User: The target is an NlpC/P60 family protein from bacteria, and the binder is a nanobody. Residues are counted straight along each chain, with no antibody numbering scheme.

Target sequence: MQAVEGAKVDYKDDFSNVRPGDLLFFGEKKISHVAISLGGKDYIHQSGDVHINSFDPNTQNYNEKNHKKLKAVRRFF
Starting nanobody, the first parent: QVQLQESGGGLVQAGGSLRLSCAASERNDDILFSGWFRQGPGKEREFAAAITSSGLITYYADSVKGRFTISRDNDKNTVYLQMNSLKPDDTAVYYCAAGRRGYATRVNRPPSMAYWGQGTQVTVSS

The structures and the outcomes here are all computed, not measured, so every effect on binding is a prediction.

First round. M113 sits late in the binder's CDR3, the third binding loop. True or false: M113→W would cost the binder some of its predicted binding to the target.

Advisor: False; it is predicted to gain binding, and M113→W joins the parent. The contacts don't explain why, because neither M113 nor W113 holds a steady contact with the target. The modelled changes are elsewhere: the binder's I57 now packs against the target's I44, while Y59 lets go of I44 and R106 loses a hydrogen bond to H51. An indirect effect through the loop is possible, but that is a guess.

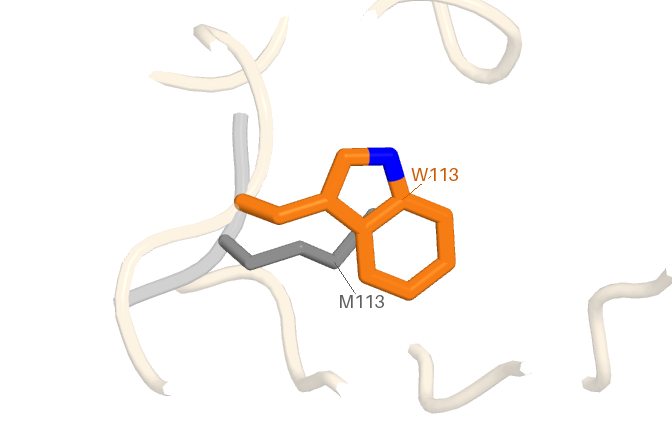
Close-up of the binder's M113→W, with the old side chain gray and the new one orange; no target residue (blue) is close enough to be drawn. Only one of the repeated predictions is pictured each time, with dashes for its possible hydrogen bonds; a bond that most other predictions lack is treated as absent in the text.

User: Next, CDR1. L32 lies against the target's L38 and D42. How does L32→I alter the way the binder is predicted to recognise the target?

Advisor: Predicted recognition is about unchanged, so the parent stays as it was. I32 touches L38, D42 and I52 only lightly, where L32 packed firmly on the first two. Both side chains are greasy and the same size, differing only in where they branch, which may be why the looser contact costs so little.

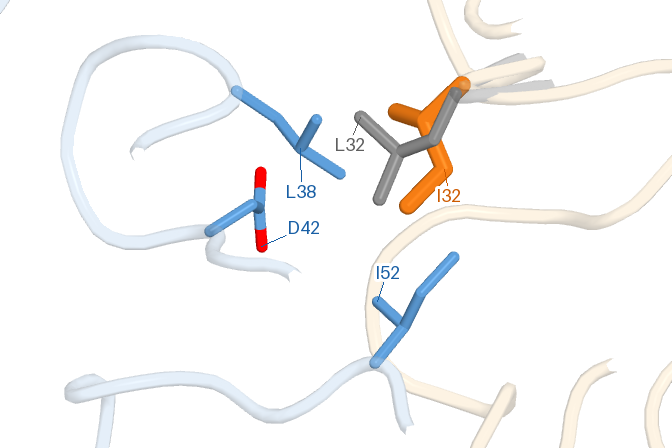
Close-up of the binder's L32→I beside the target's L38, D42 and I52.

User: Now a double edit: L32→Y in CDR1 plus Y59→M in CDR2, where Y59 rests on the target's V50. Does L32→Y + Y59→M leave predicted binding unchanged?

Advisor: No, it is predicted to go down, and by a lot. The parent is kept. Yet the contacts at both positions look richer: Y32 holds L38 and D42 and adds I52, and M59 holds V50 and adds I44. The one listed loss is R106's packing against the target's D49, which seems small for so large a drop. M59 does give up an aromatic ring, but the round can't say which edit does the harm.

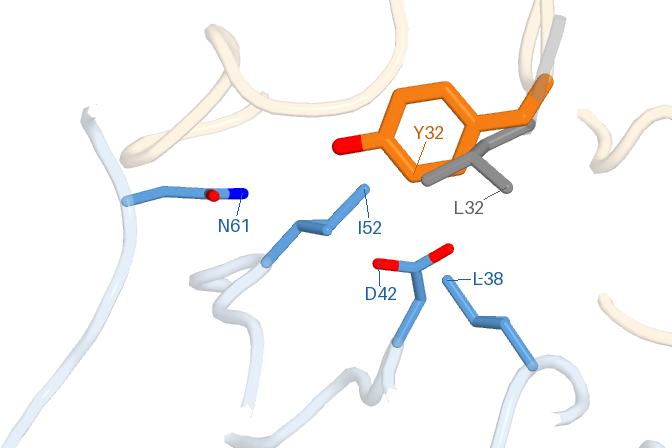
Close-up of the binder's L32→Y beside the target's L38, D42, I52 and N61.

User: Two CDR3 residues next. R101 forms a salt bridge with the target's D42, and T105 pairs backbone to backbone with I52. Will R101→K + T105→D let the binder engage the target more strongly, by prediction?

Advisor: No, about as strongly, and the parent doesn't change. K101 makes only light contact with D42, and the salt bridge is no longer seen. D105 keeps the backbone pairing with I52 and adds a hydrogen bond to the target's H51. Lysine is still positively charged near an acidic residue, which may soften the loss. The new bond to H51 may also compensate, but the edits were not tried apart.

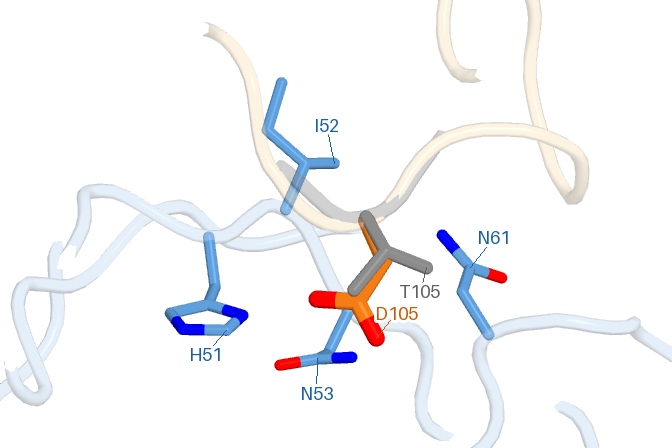
Close-up of the binder's T105→D beside the target's H51, I52, N53 and N61.

User: G102, also in CDR3, has no side chain and meets the target's Q60 through its backbone. True or false: G102→R would cost the binder some of its predicted binding.

Advisor: True, binding is predicted to be lost, and the parent stands. This happens despite a longer list of contacts. R102 keeps the backbone bond to Q60, forms a salt bridge with the target's D56, reaches the backbone of N58 with a hydrogen bond and packs on T59. So the contacts alone don't explain the result. One inference is that this spot in the loop suits glycine, and that a large side chain costs more than its new contacts repay.

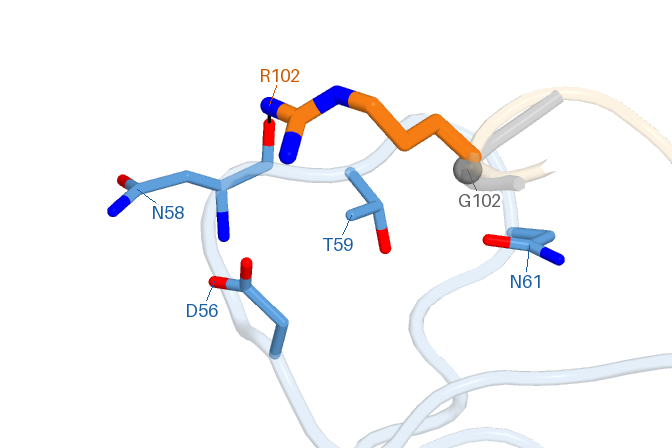
Close-up of the binder's G102→R beside the target's D56, N58, T59 and N61.

User: Another pair: F33→I in CDR1, where F33 packs on the target's I52, and Y103→T in CDR3, where Y103 lies on Q60. How does F33→I + Y103→T alter predicted recognition?

Advisor: It is predicted to improve, and both edits join M113→W in the parent. I33 still packs on I52, and T103 still packs on Q60, so two aromatic rings give way to smaller side chains without losing their partners. Elsewhere, I57 loses I44 and R106 loses its packing on D49. Nothing in these contacts accounts for the gain. Perhaps the smaller side chains fit more easily, but the credit can't be divided between them.

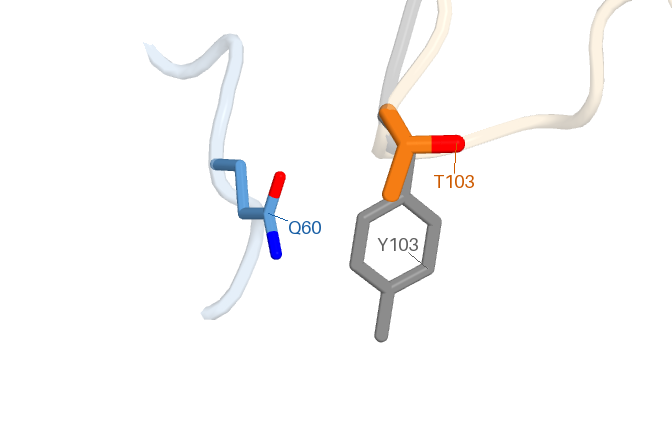
Close-up of the binder's Y103→T beside the target's Q60.

User: Back to the 101–102 stretch of CDR3. R101 is again bridged to D42, and G102 pairs by backbone with Q60 and N61. Does R101→H + G102→S leave predicted binding unchanged?

Advisor: No, it is predicted to fall sharply, and the parent is retained. H101 still packs on D42 and hydrogen-bonds to it, and its backbone bonds to N61, but the salt bridge is gone. S102 keeps the backbone pairing with Q60 and loses the one with N61. T103 also comes off Q60. Histidine is often uncharged, so it is probably a weaker partner for an acidic residue than arginine. How much of the drop belongs to G102→S is unclear.

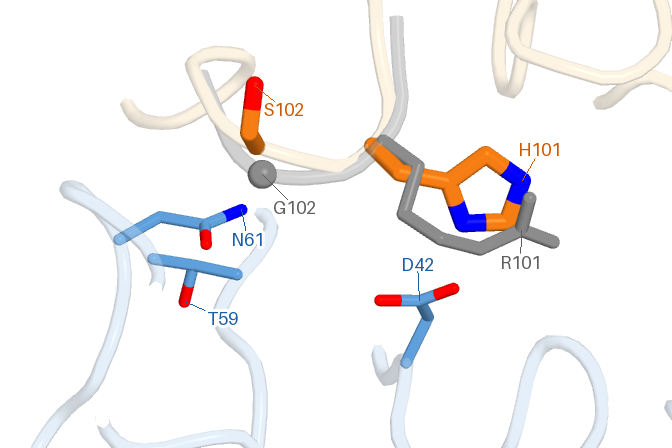
Close-up of the binder's R101→H and G102→S beside the target's D42, T59 and N61.

User: In CDR2, T52 is a small residue resting on the target's L38. Will T52→F let the binder engage the target more strongly in the prediction?

Advisor: No, less strongly, and the parent holds. F52 itself finds plenty of greasy surface, packing on L38, I44 and I52. Its neighbours shift, though: L56 loses the target's P20, and I57 trades I36 for P20 and L38, while L32 picks up I52. A plausible reading is that the bulky ring pushes into space the other CDR2 side chains were using.

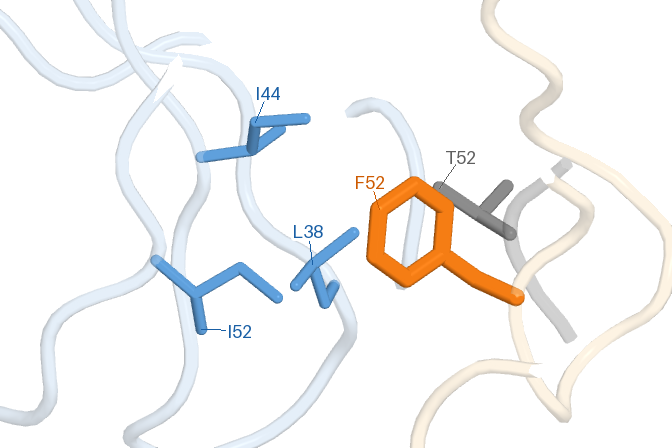
Close-up of the binder's T52→F beside the target's L38, I44 and I52.

User: A104 in CDR3 is also small, and its backbone hydrogen-bonds to the target's N61. True or false: A104→F would cost the binder some of its predicted binding.

Advisor: True, a loss is predicted, and the parent is unchanged. F104 keeps the backbone bond to N61 and packs on the target's I52, but V107 loses its own hold on I52. The large ring may simply be taking over a surface that V107 already covered.

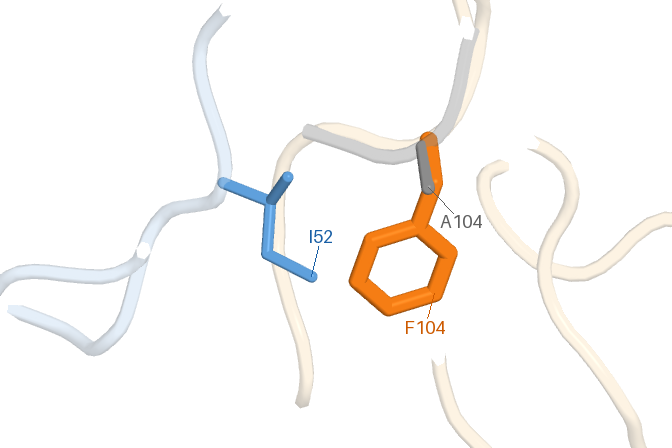
Close-up of the binder's A104→F beside the target's I52.

User: Next, I57→T in CDR2, where I57 packs on the target's I36, together with R101→L in CDR3, which removes the charge facing D42. How does I57→T + R101→L alter predicted recognition?

Advisor: It is predicted to worsen greatly, so the parent stays. The model can't settle on a reliable placement for this variant, so there are no new contacts to read. Leucine can't form a salt bridge with D42, which is a likely part of the problem. With both edits made together, the share due to I57→T remains open.

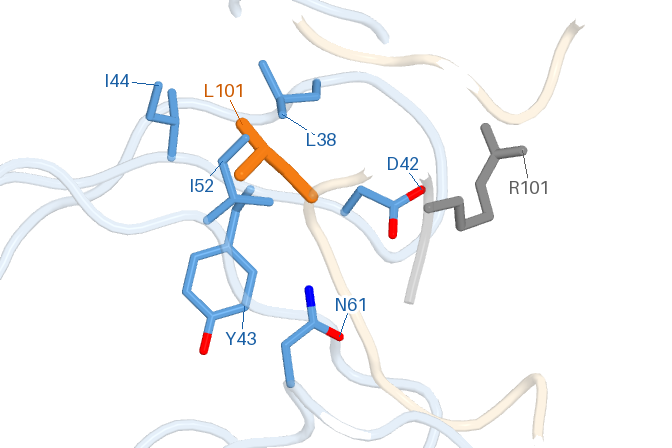
Close-up of the binder's R101→L, laid onto the earlier design's pose, beside the target's L38, D42, Y43, I44, I52 and N61.

User: V107 in CDR3 pairs by backbone with the target's V50 and packs on V50 and I52. Does V107→I leave predicted binding unchanged?

Advisor: No, it is predicted to go up, and V107→I enters the parent beside M113→W, F33→I and Y103→T. I107 keeps both the backbone pairing and the packing on V50, though it gives up I52. R106 regains its packing on D49, while T103 comes off Q60. Isoleucine is slightly larger and greasier than valine, which may suit V50, but the contact changes are mixed and don't settle the matter.

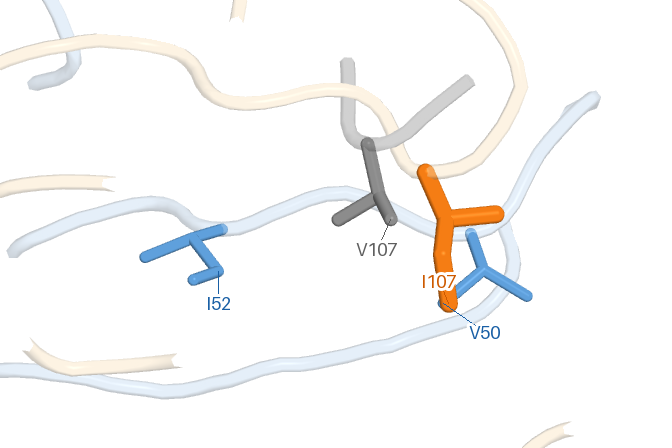
Close-up of the binder's V107→I beside the target's V50 and I52.

User: I57 again, now alone. Will I57→S let the binder engage the target more strongly, by prediction?

Advisor: No, about as strongly, and the parent is kept. S57 only grazes the target's I36, and G102's backbone bond to Q60 also drops out of the model. Serine is small and polar, so it can't replace isoleucine's greasy contact; that contact may carry little weight. This also makes R101→L the likelier culprit in the earlier pairing with I57→T, though threonine was never tested alone.

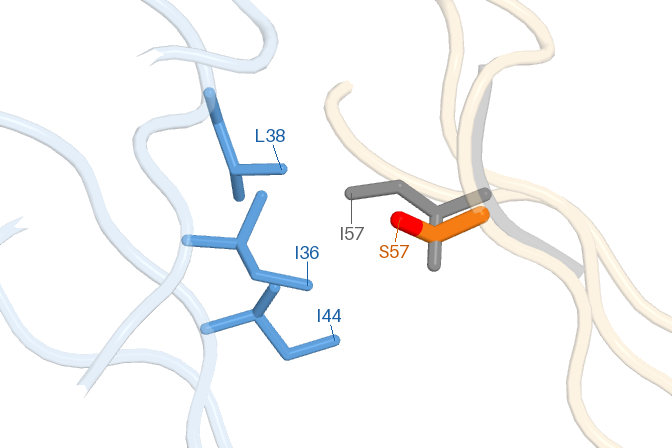
Close-up of the binder's I57→S beside the target's I36, L38 and I44.

User: L56, nearby in CDR2, packs on the target's P20. True or false: L56→F would cost the binder some of its predicted binding.

Advisor: True, binding is predicted to drop, and the parent remains. F56 loses P20 and has only a faint contact with G21. The flat, rigid ring is larger than leucine and seems not to settle in the same place.

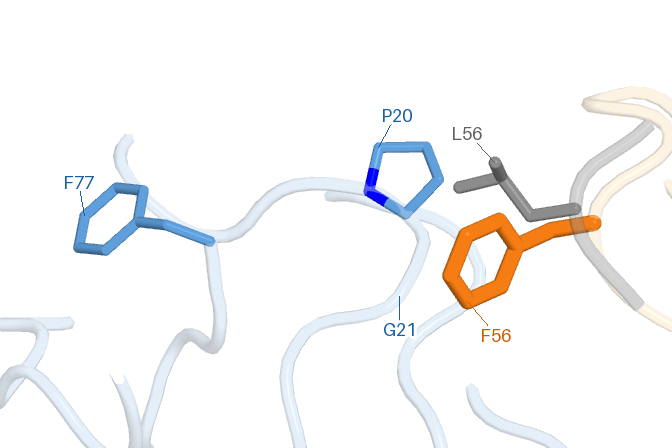
Close-up of the binder's L56→F beside the target's P20, G21 and F77.

User: L32→I returns, this time with S112→D near the end of CDR3. L32 now packs on L38, D42 and I52, and S112 has no steady contact. How does L32→I + S112→D alter predicted recognition?

Advisor: It stays about the same, and so does the parent. I32 keeps I52 but lets go of L38 and D42, and D112 is as free of the target as S112 was. T103 regains Q60, while R106 loses its packing on D49. As in the earlier round with L32→I, another greasy side chain appears to be tolerated here.

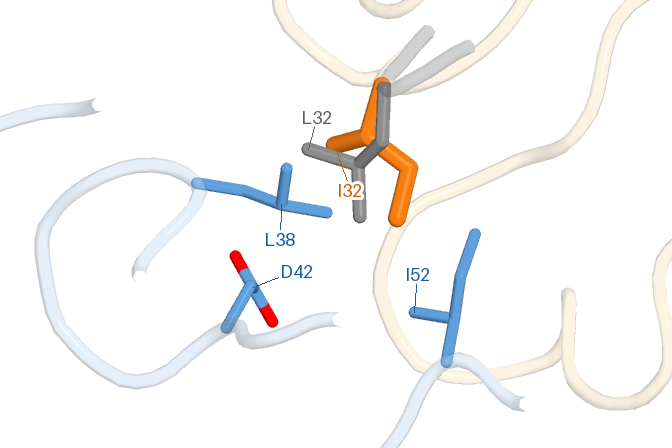
Close-up of the binder's L32→I beside the target's L38, D42 and I52.

User: A104 once more, with a smaller step up in size. In the current parent it only lightly touches I52, Q60 and N61. Does A104→V leave predicted binding unchanged?

Advisor: Yes, roughly unchanged, with no new parent. V104 packs on I52, and its backbone hydrogen-bonds to N61. Those firmer contacts bring no predicted gain. Valine is far smaller than phenylalanine, which may be why it avoids the loss seen with A104→F.

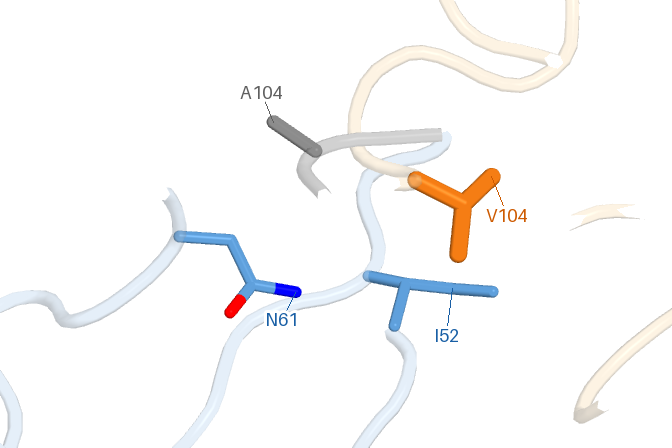
Close-up of the binder's A104→V beside the target's I52 and N61.

User: Then I33→V in CDR1, trimming the residue that packs on I52, plus G102→S in CDR3. Will I33→V + G102→S let the binder engage the target more strongly in the prediction?

Advisor: No, far less strongly, and the parent stands. The contacts give little warning: V33 still packs on I52, and S102 keeps its backbone pairing with Q60 and adds packing on T59. Valine's smaller size may weaken the fit at 33, but G102 has now been replaced in three rounds, each with a predicted loss. Serine was never tried alone, so the blame stays shared.

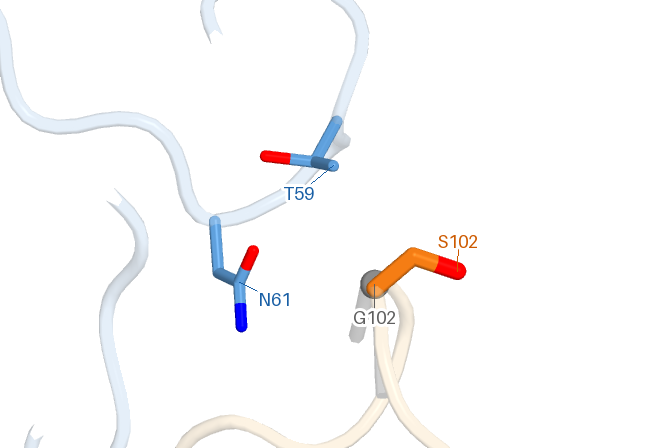
Close-up of the binder's G102→S beside the target's T59 and N61.

User: Which design is left as the best, and what does it carry?

Advisor: It is the parent with M113→W, F33→I, Y103→T and V107→I, predicted to bind far better than the starting nanobody.

Final design: QVQLQESGGGLVQAGGSLRLSCAASERNDDILISGWFRQGPGKEREFAAAITSSGLITYYADSVKGRFTISRDNDKNTVYLQMNSLKPDDTAVYYCAAGRRGTATRINRPPSWAYWGQGTQVTVSS

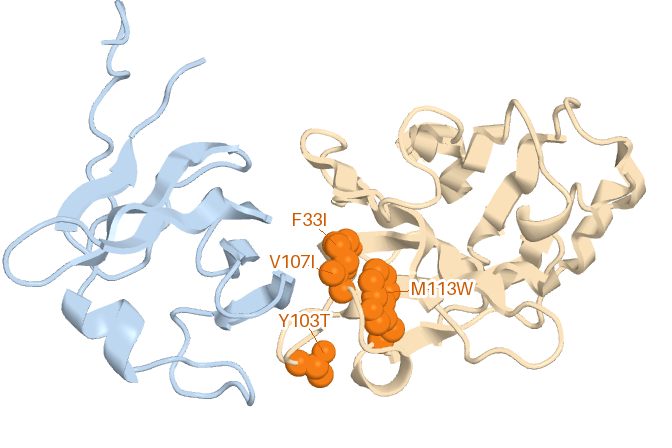
The whole final complex, with the target in pale blue, the binder in pale orange and the side chains that differ from the start shown as orange spheres.

User: So what does this target want from a binder?

Advisor: The predictions favor a greasy surface with a few well-placed charges. In CDR1, position 32 accepts leucine or isoleucine against L38, D42 and I52, and 33 does well with isoleucine on I52. In CDR2, keep 52 small beside L38, leucine at 56 on P20, and tyrosine at 59 on I44 and V50, though methionine at 59 was only tried alongside L32→Y. Position 57 is more forgiving.

In CDR3, keep a positive charge at 101 facing D42. Arginine is the safest choice; lysine held up alongside T105→D, while histidine and leucine appeared only in pairs that fell badly. R106, never varied, reaches D49 and H51 in the final model. Glycine is favored at 102, a small side chain at 104, and isoleucine at 107 against V50. Tryptophan at 113 helps without touching the target.

Avoid adding bulk for its own sake: phenylalanine at 52, 56 or 104 is predicted to weaken binding, even where it gains contacts. A longer contact list is not, by itself, a better design.